# Tuning an antibody Fv against a helix-turn-helix regulator

The starting design is an antibody Fv set against a helix-turn-helix transcriptional regulator from Microbacteriaceae, possibly just one domain of it.

Target: MSAPIKPMLMLEPPRRQKTFMGLLTPVQAARSIGVSVPELDAMRVAGNGPAAFALTSRVVRYSPAEVAAWKASQVAS

Starting Fv: VH: QVQLQESGPELVKPGASVKISCKASGYTFTDSLMSWVKQSNGKSLEWIGIIEPFFGKANYNQKFKGKATLTVDQASSTAYMQLNSLTSEDSAVYYCVRILYGYRAFDYWGQGTTLTVSS VL: DIVLTQSPSSIYASLGERVTLTCKASQDIKNYLNWFQQKPGKSPKTLIYRASRLHDGVPSRFSGGGSGQDYSLTISSLEFEDIGIYYCLQTSSKPYTFGGGTRLEIK

The predicted pose of the binder on its target:
Amino acid sequence: MSAPIKPMLMLEPPRRQKTFMGLLTPVQAARSIGVSVPELDAMRVAGNGPAAFALTSRVVRYSPAEVAAWKASQVAS
Amino acid sequence: QVQLQESGPELVKPGASVKISCKASGYTFTDSLMSWVKQSNGKSLEWIGIIEPFFGKANYNQKFKGKATLTVDQASSTAYMQLNSLTSEDSAVYYCVRILYGYRAFDYWGQGTTLTVSS
Amino acid sequence: DIVLTQSPSSIYASLGERVTLTCKASQDIKNYLNWFQQKPGKSPKTLIYRASRLHDGVPSRFSGGGSGQDYSLTISSLEFEDIGIYYCLQTSSKPYTFGGGTRLEIK
């Protein structure tokens, strides 16, 4: 049960983004897999991290589904 | 803050089964993997397997397939390892260990459960 | 299976000395190396992960280095509390495997 949004968190405008269009920020994705953001970025560049979506040339996001799939692959292989 | 509390020592007869528990606290149980390690004679260390706690999917060292079964209970944040068909060679200290996904770090260890299989 | 060979098997060193332990892997493990310390009758305590990252609460006199197949753990200035057995562990590929350990004693 790792849903990104709780009902109580949606009662007031958040001062920080929880998710953008159902996607995780690099901070949220890094926390979910237990690494620093720089390490997550290095994993992305090397092609051995969760699949990422480039919203712009400078903005990267992660879907919860891609993070979960990546986690599952760490057990199976 | 992170703590892994294992169940107490076990003395069992050959042929029996035992189930060792590992209660996790101080972190979100589903954000990390749980692993089990056997230490024989206070020296030899062997990796038994891992389990991801969200779906309960496990992967085993081939040496321990059929010997060990790993399960979790998310509601209690507890991992379990069952050992079957015990022999004196299964006498050892068993550790649960948290593994971080990205770093694959064995970062926090349980206190160990001593298993003695005596004829 | 990946074999980890630790050397030396024992170290006798004086307080304040720099001590270096080595761990050699039978193939490239891409820095997926952990170091942990174990004292008699106690559970392991993780020191280093990802070859060089210091675990929370571990004194800064500990550091890890190396890459590929060759890794090291350094204690910059040996303290009395550092007595124990040091193990390396690779998590590059399954099955995960341990070194045989290096026993560290103060002379």

Numbering is sequential along each chain. All structures and binding changes here are computed predictions, not observations.

In heavy-chain CDR-H3, Y101 lies against target I33, W70, K71 and Q74, G102 hydrogen-bonds backbone to backbone with target I33, and Y103 covers target G34, V35 and E39. CDR-H2 and light-chain K94 meet the target's C-terminal end, Q74 to S77. Each step modifies the best design so far, the incumbent.

## Step 1: Heavy-chain 31 and 103

Introducing heavy-chain D to E at position 31 and Y to E at position 103 is predicted to impair binding. D31 rests on target S32, while Y103 hydrogen-bonds to the target S36 backbone. The variant cannot be placed reliably, but swapping a ring for an acid beside target E39 plausibly causes repulsion.

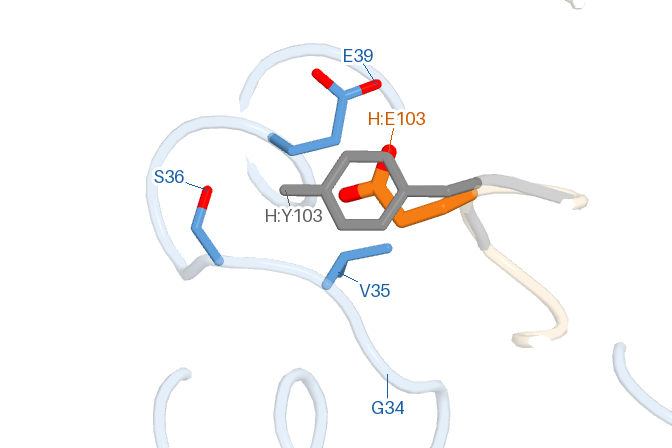
Heavy-chain Y103E overlaid on the earlier pose near target G34, V35, S36 and E39, with the old side chain gray, the new orange and the target blue. In every panel, a dashed line is a polar contact in that particular model; the description keeps to bonds found in a majority of the models.

## Step 2: Heavy-chain 52 and 100

Per the model, heavy-chain E to M at position 52 with L to Y at position 100 probably impairs recognition. E52 leans on target V75, and L100 grazes target I33 and G34. The new pose is uncertain, so neither substitution can be singled out.

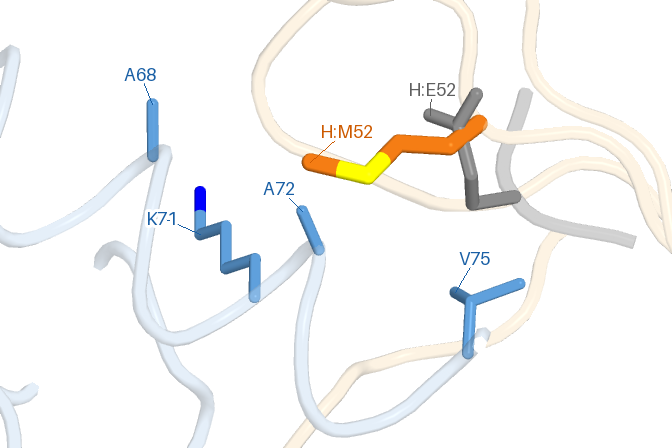
Heavy-chain E52M near target A68, K71, A72 and V75.

## Step 3: Heavy-chain 31, 33 and 100, light-chain 50

The heavy chain takes D to S at position 31, L to Y at 33 and L to S at 100, and the light chain R to E at 50. Against the incumbent, this variant loses on predicted affinity. Only D31 has a firm contact beforehand, with target S32, and without a dependable pose the cause stays open.

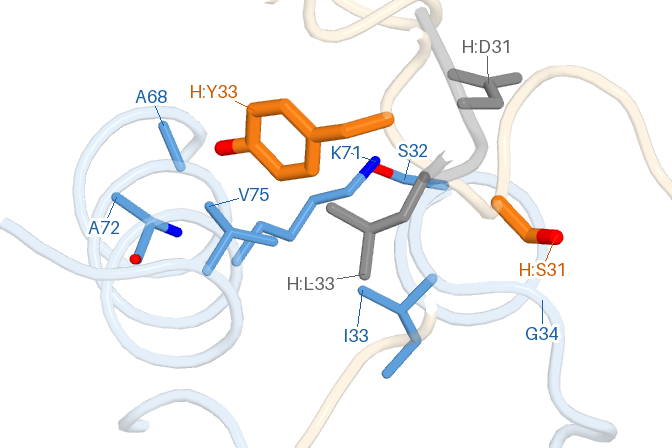
Heavy-chain D31S and L33Y near target S32, I33 and V75.

## Step 4: Light-chain 94

In this binder, light-chain K to L at position 94 is expected to weaken binding. The CDR-L3 lysine hydrogen-bonds to the target Q74 backbone and touches S77. Leucine's side chain cannot hydrogen-bond, which may matter here, though its placement is unresolved.

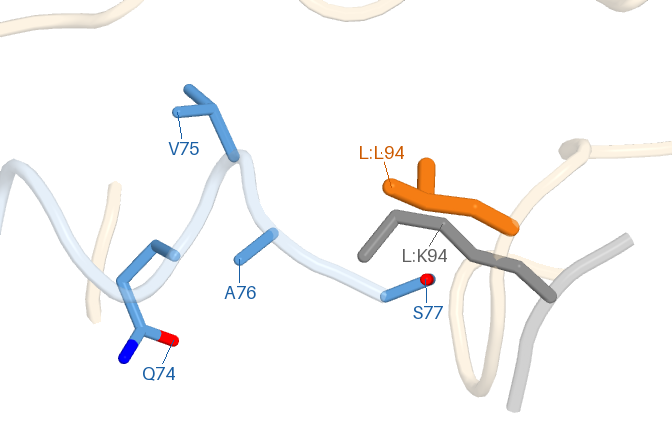
Light-chain K94L beside target Q74 to S77.

## Step 5: Heavy-chain 33, 54, 99 and 103

The heavy chain takes L to I at position 33, F to I at 54, I to G at 99 and Y to F at 103. Per the model, this probably enhances recognition, and it becomes the incumbent.

F103 loses tyrosine's bond to target S36 and its G34 contact, but keeps V35 and E39 and reaches M43, a greasy neighbor suited to a plain ring. Position 33 still just brushes target V75, while 54 and 99 make no stable contact.

The pose also shifts. Heavy-chain L100 settles onto target G34, R104 hydrogen-bonds to target Q74, and Y101 trades target W70 for V75. Heavy-chain I50 loses its packing on V75, and N59 its bond there. No single substitution can take the credit.

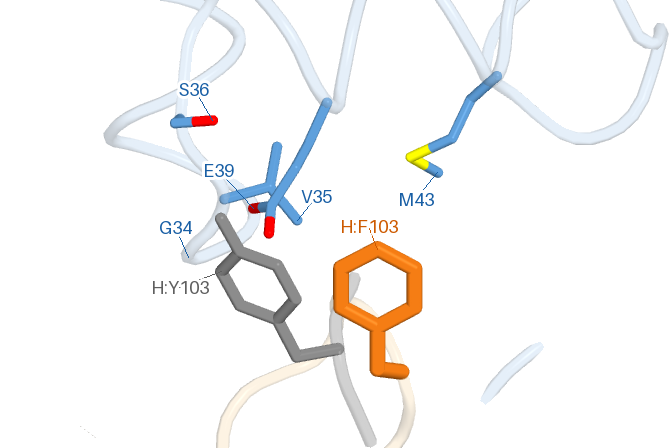
Heavy-chain Y103F near target V35, S36, E39 and M43.

## Step 6: Heavy-chain 33, 52 and 101

With heavy-chain I to N at position 33, E to N at 52 and Y to L at 101, the variant loses heavily to the incumbent on predicted affinity. All three original residues touch target V75, and Y101 also spans target I33 and K71. No clear pose emerges, but smaller or more polar replacements probably cover this surface poorly.

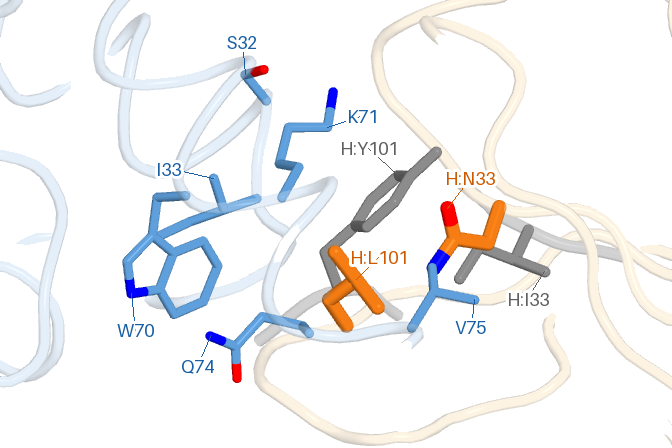
Heavy-chain Y101L and I33N near target I33, K71 and V75.

## Step 7: Heavy-chain 101 and 102, light-chain 53

Introducing heavy-chain Y to L at position 101 and G to I at 102, plus light-chain R to K at 53, sharply impairs modelled binding. The pose is unresolved. A branched residue might disrupt G102's backbone bond to target I33, whereas lysine retains the charge R53 uses to pair with target E39.

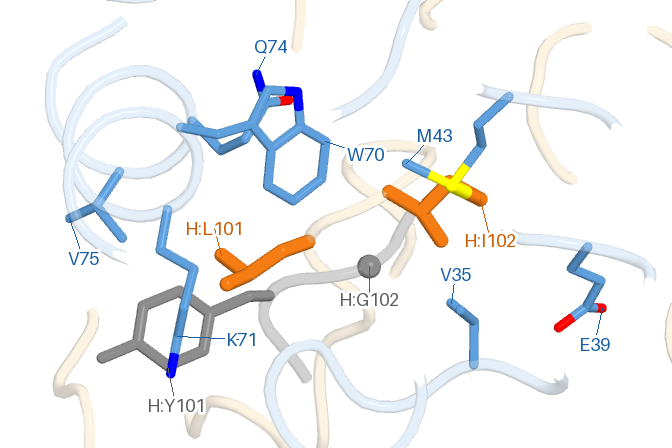
Heavy-chain Y101L and G102I near target V35, M43, W70 and Q74.

## Step 8: Heavy-chain 31 and 101, light-chain 53 and 93

The substitutions are heavy-chain D to I at position 31 and Y to L at 101, with light-chain R to P at 53 and S to R at 93. Per the model, recognition probably suffers badly. The pose is unreliable, but besides the loss of Y101's ring, proline cannot form the salt bridge to target E39.

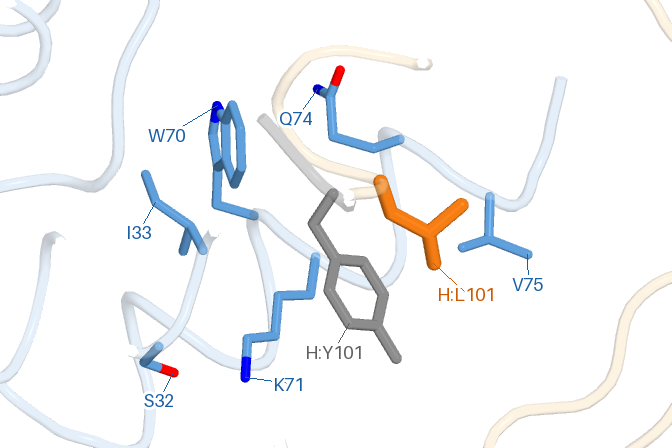
Heavy-chain Y101L overlaid on the earlier pose near target I33, K71 and V75.

## Step 9: Heavy-chain 33, 100 and 101, light-chain 94

This variant has heavy-chain I to L at position 33, L to I at 100 and Y to L at 101, plus light-chain K to Y at 94. It falls far behind the incumbent on predicted affinity, with no trustworthy pose. The first two swaps are conservative, so suspicion falls on Y101 and on K94, which hydrogen-bonds to target V75 and S77.

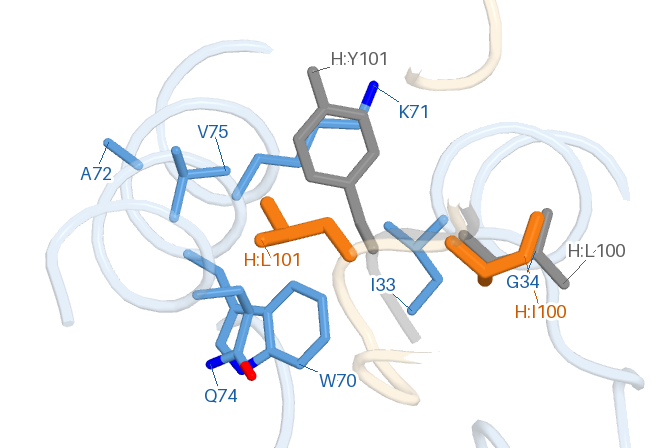
Heavy-chain Y101L and L100I overlaid on the earlier pose near target I33, G34 and K71.

## Step 10: Heavy-chain 52 and 101, light-chain 33 and 94

Introducing heavy-chain E to N at position 52 and Y to L at 101, with light-chain L to V at 33 and K to L at 94, greatly impairs predicted binding. Again the pose is undefined. Leucine at 101 recurs in these large losses, suggesting it cannot span target I33, K71 and V75 as the ring does, although it never appears alone.

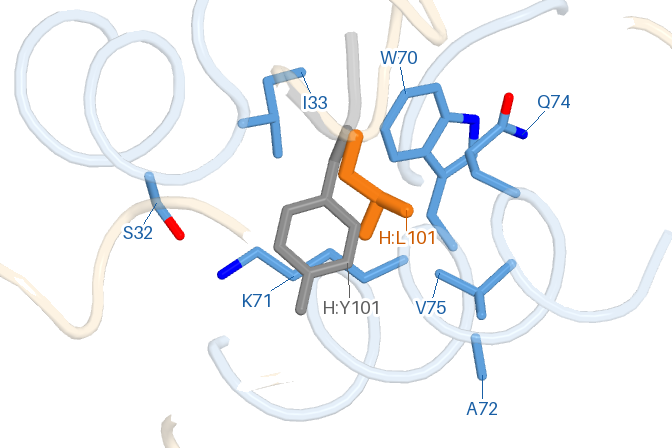
Heavy-chain Y101L overlaid on the earlier pose near target I33, K71 and V75.

## Step 11: Heavy-chain 50, light-chain 53 and 94

Per the model, heavy-chain I to V at position 50, with light-chain R to Y at 53 and K to N at 94, probably impairs recognition. V50 only skims the target. N94 bonds to the target S77 backbone and touches A76, but drops the V75 bond. Y53 gives up the salt bridge to target E39, and heavy-chain D31 leaves target S32, losses that apparently outweigh new contacts around A76.

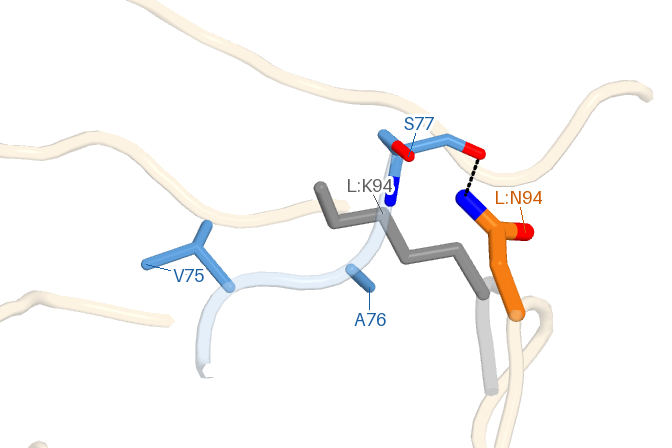
Light-chain K94N beside target V75, A76 and S77.

## Step 12: Heavy-chain 52

Against the incumbent, heavy-chain E to W at position 52 loses by a wide margin on predicted affinity. Glutamate fits against target V75. The tryptophan variant has no settled pose, so the indole may be too bulky, or the acid may be missed.

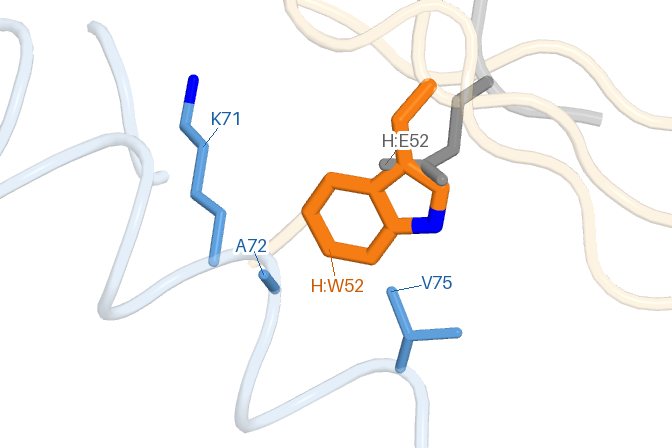
Heavy-chain E52W near target K71, A72 and V75.

## Step 13: Light-chain 94

Introducing light-chain K to W at position 94 has essentially no effect on predicted binding, so the incumbent stays. Tryptophan loses the hydrogen bonds to target V75 and S77 but lies across V75 to S77, while heavy-chain I33 and I50 close on V75. Packing seems to compensate for the bonds.

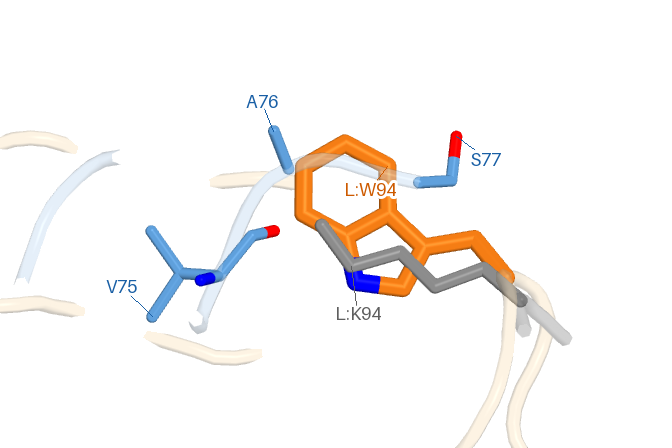
Light-chain K94W beside target V75, A76 and S77.

## Step 14: Light-chain 53 and 94

Per the model, light-chain R to K at position 53 with K to L at 94 probably enhances recognition, and both carry forward. K53 keeps the salt bridge to target E39. L94 sheds the hydrogen bonds and only brushes target V75, while heavy-chain I50 regains its packing there. The same leucine hurt the prediction in step 4, so the shifted pose or the accompanying K53 may make the difference.

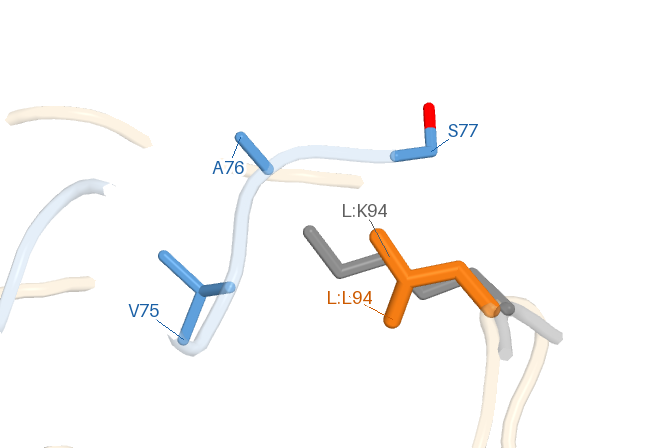
Light-chain K94L beside target V75, A76 and S77.

## Step 15: Heavy-chain 50

Heavy-chain I to L at position 50 wins on predicted affinity and gives a new incumbent. Both isomers sit against target V75, but heavy-chain Y101 now recovers target W70. Moving the branch point probably lets the neighboring hydrophobic surfaces fit more snugly.

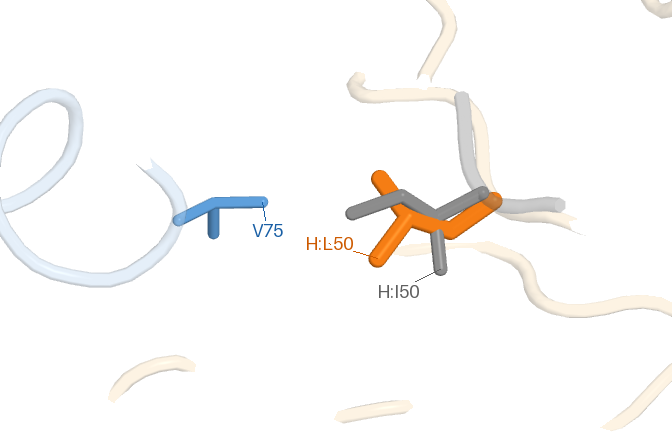
Heavy-chain I50L beside target V75.

## Step 16: Light-chain 55

Introducing light-chain H to K at position 55 leaves predicted binding about the same, and it is not kept. Neither residue holds a target contact, though heavy-chain Y101 slips off target V75.

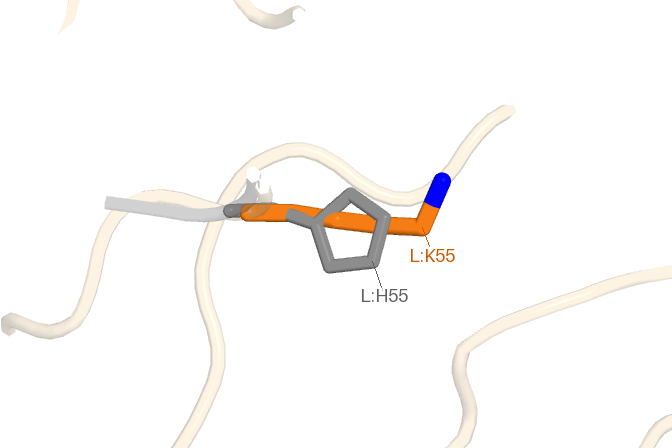
Light-chain H55K, with no target residue close enough to draw.

## Step 17: Heavy-chain 32 and 55, light-chain 49

Per the model, heavy-chain S to G at position 32 and F to N at 55, with light-chain Y to I at 49, probably enhances recognition, and all are kept. F55 had rested on target A68, K71 and A72, and framework Y49 had grazed target E39. None of the new residues makes a lasting contact, so the contacts do not explain the gain.

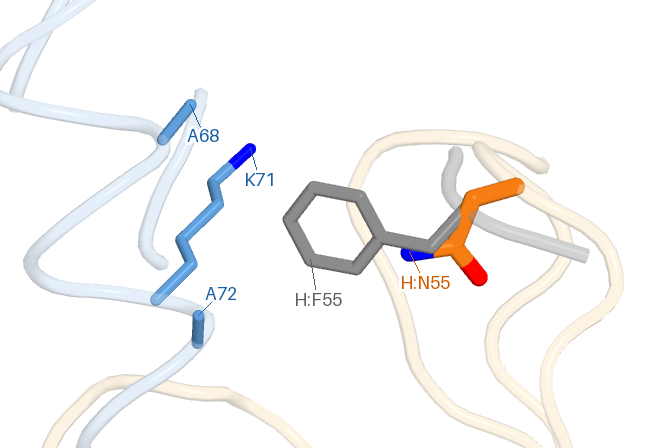
Heavy-chain F55N near target A68, K71 and A72.

## What this target wants

The best design combines steps 5, 14, 15 and 17. It is predicted to bind far better than the start, with a confidently modelled interface.

Final Fv: VH: QVQLQESGPELVKPGASVKISCKASGYTFTDGIMSWVKQSNGKSLEWIGLIEPINGKANYNQKFKGKATLTVDQASSTAYMQLNSLTSEDSAVYYCVRGLYGFRAFDYWGQGTTLTVSS VL: DIVLTQSPSSIYASLGERVTLTCKASQDIKNYLNWFQQKPGKSPKTLIIRASKLHDGVPSRFSGGGSGQDYSLTISSLEFEDIGIYYCLQTSSLPYTFGGGTRLEIK

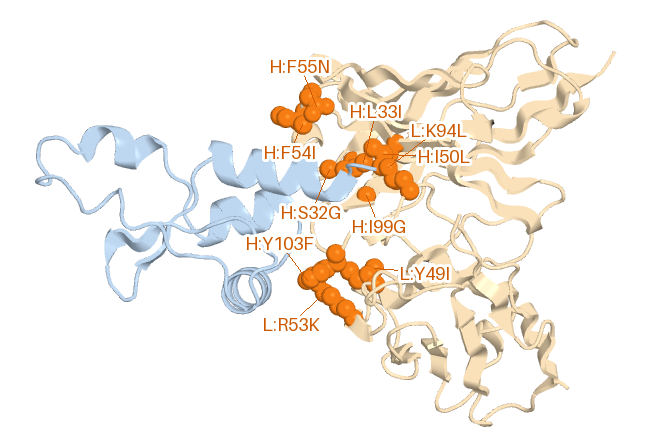
The final complex, with the target pale blue, the binder pale orange and side chains changed from the start as orange spheres.

The predictions favor an interface carried by heavy-chain CDR-H3: L100 on target G34, aromatic Y101 across I33, K71 and V75, G102 bonded to the I33 backbone, a hydrophobic ring at 103 against V35, E39 and M43, and R104 bonded to Q74. Around it, they favor heavy-chain D31 on target S32, E52 on target V75, leucine over isoleucine at 50, and a positive light-chain 53 opposite target E39. Light-chain 94 depends on context, ending as leucine against target S77.

The clearest thing to avoid is tryptophan at heavy-chain 52. Leucine at heavy-chain 101, an acid at heavy-chain 103 and an uncharged light-chain 53 also look unfavorable, though each is tested only alongside other substitutions.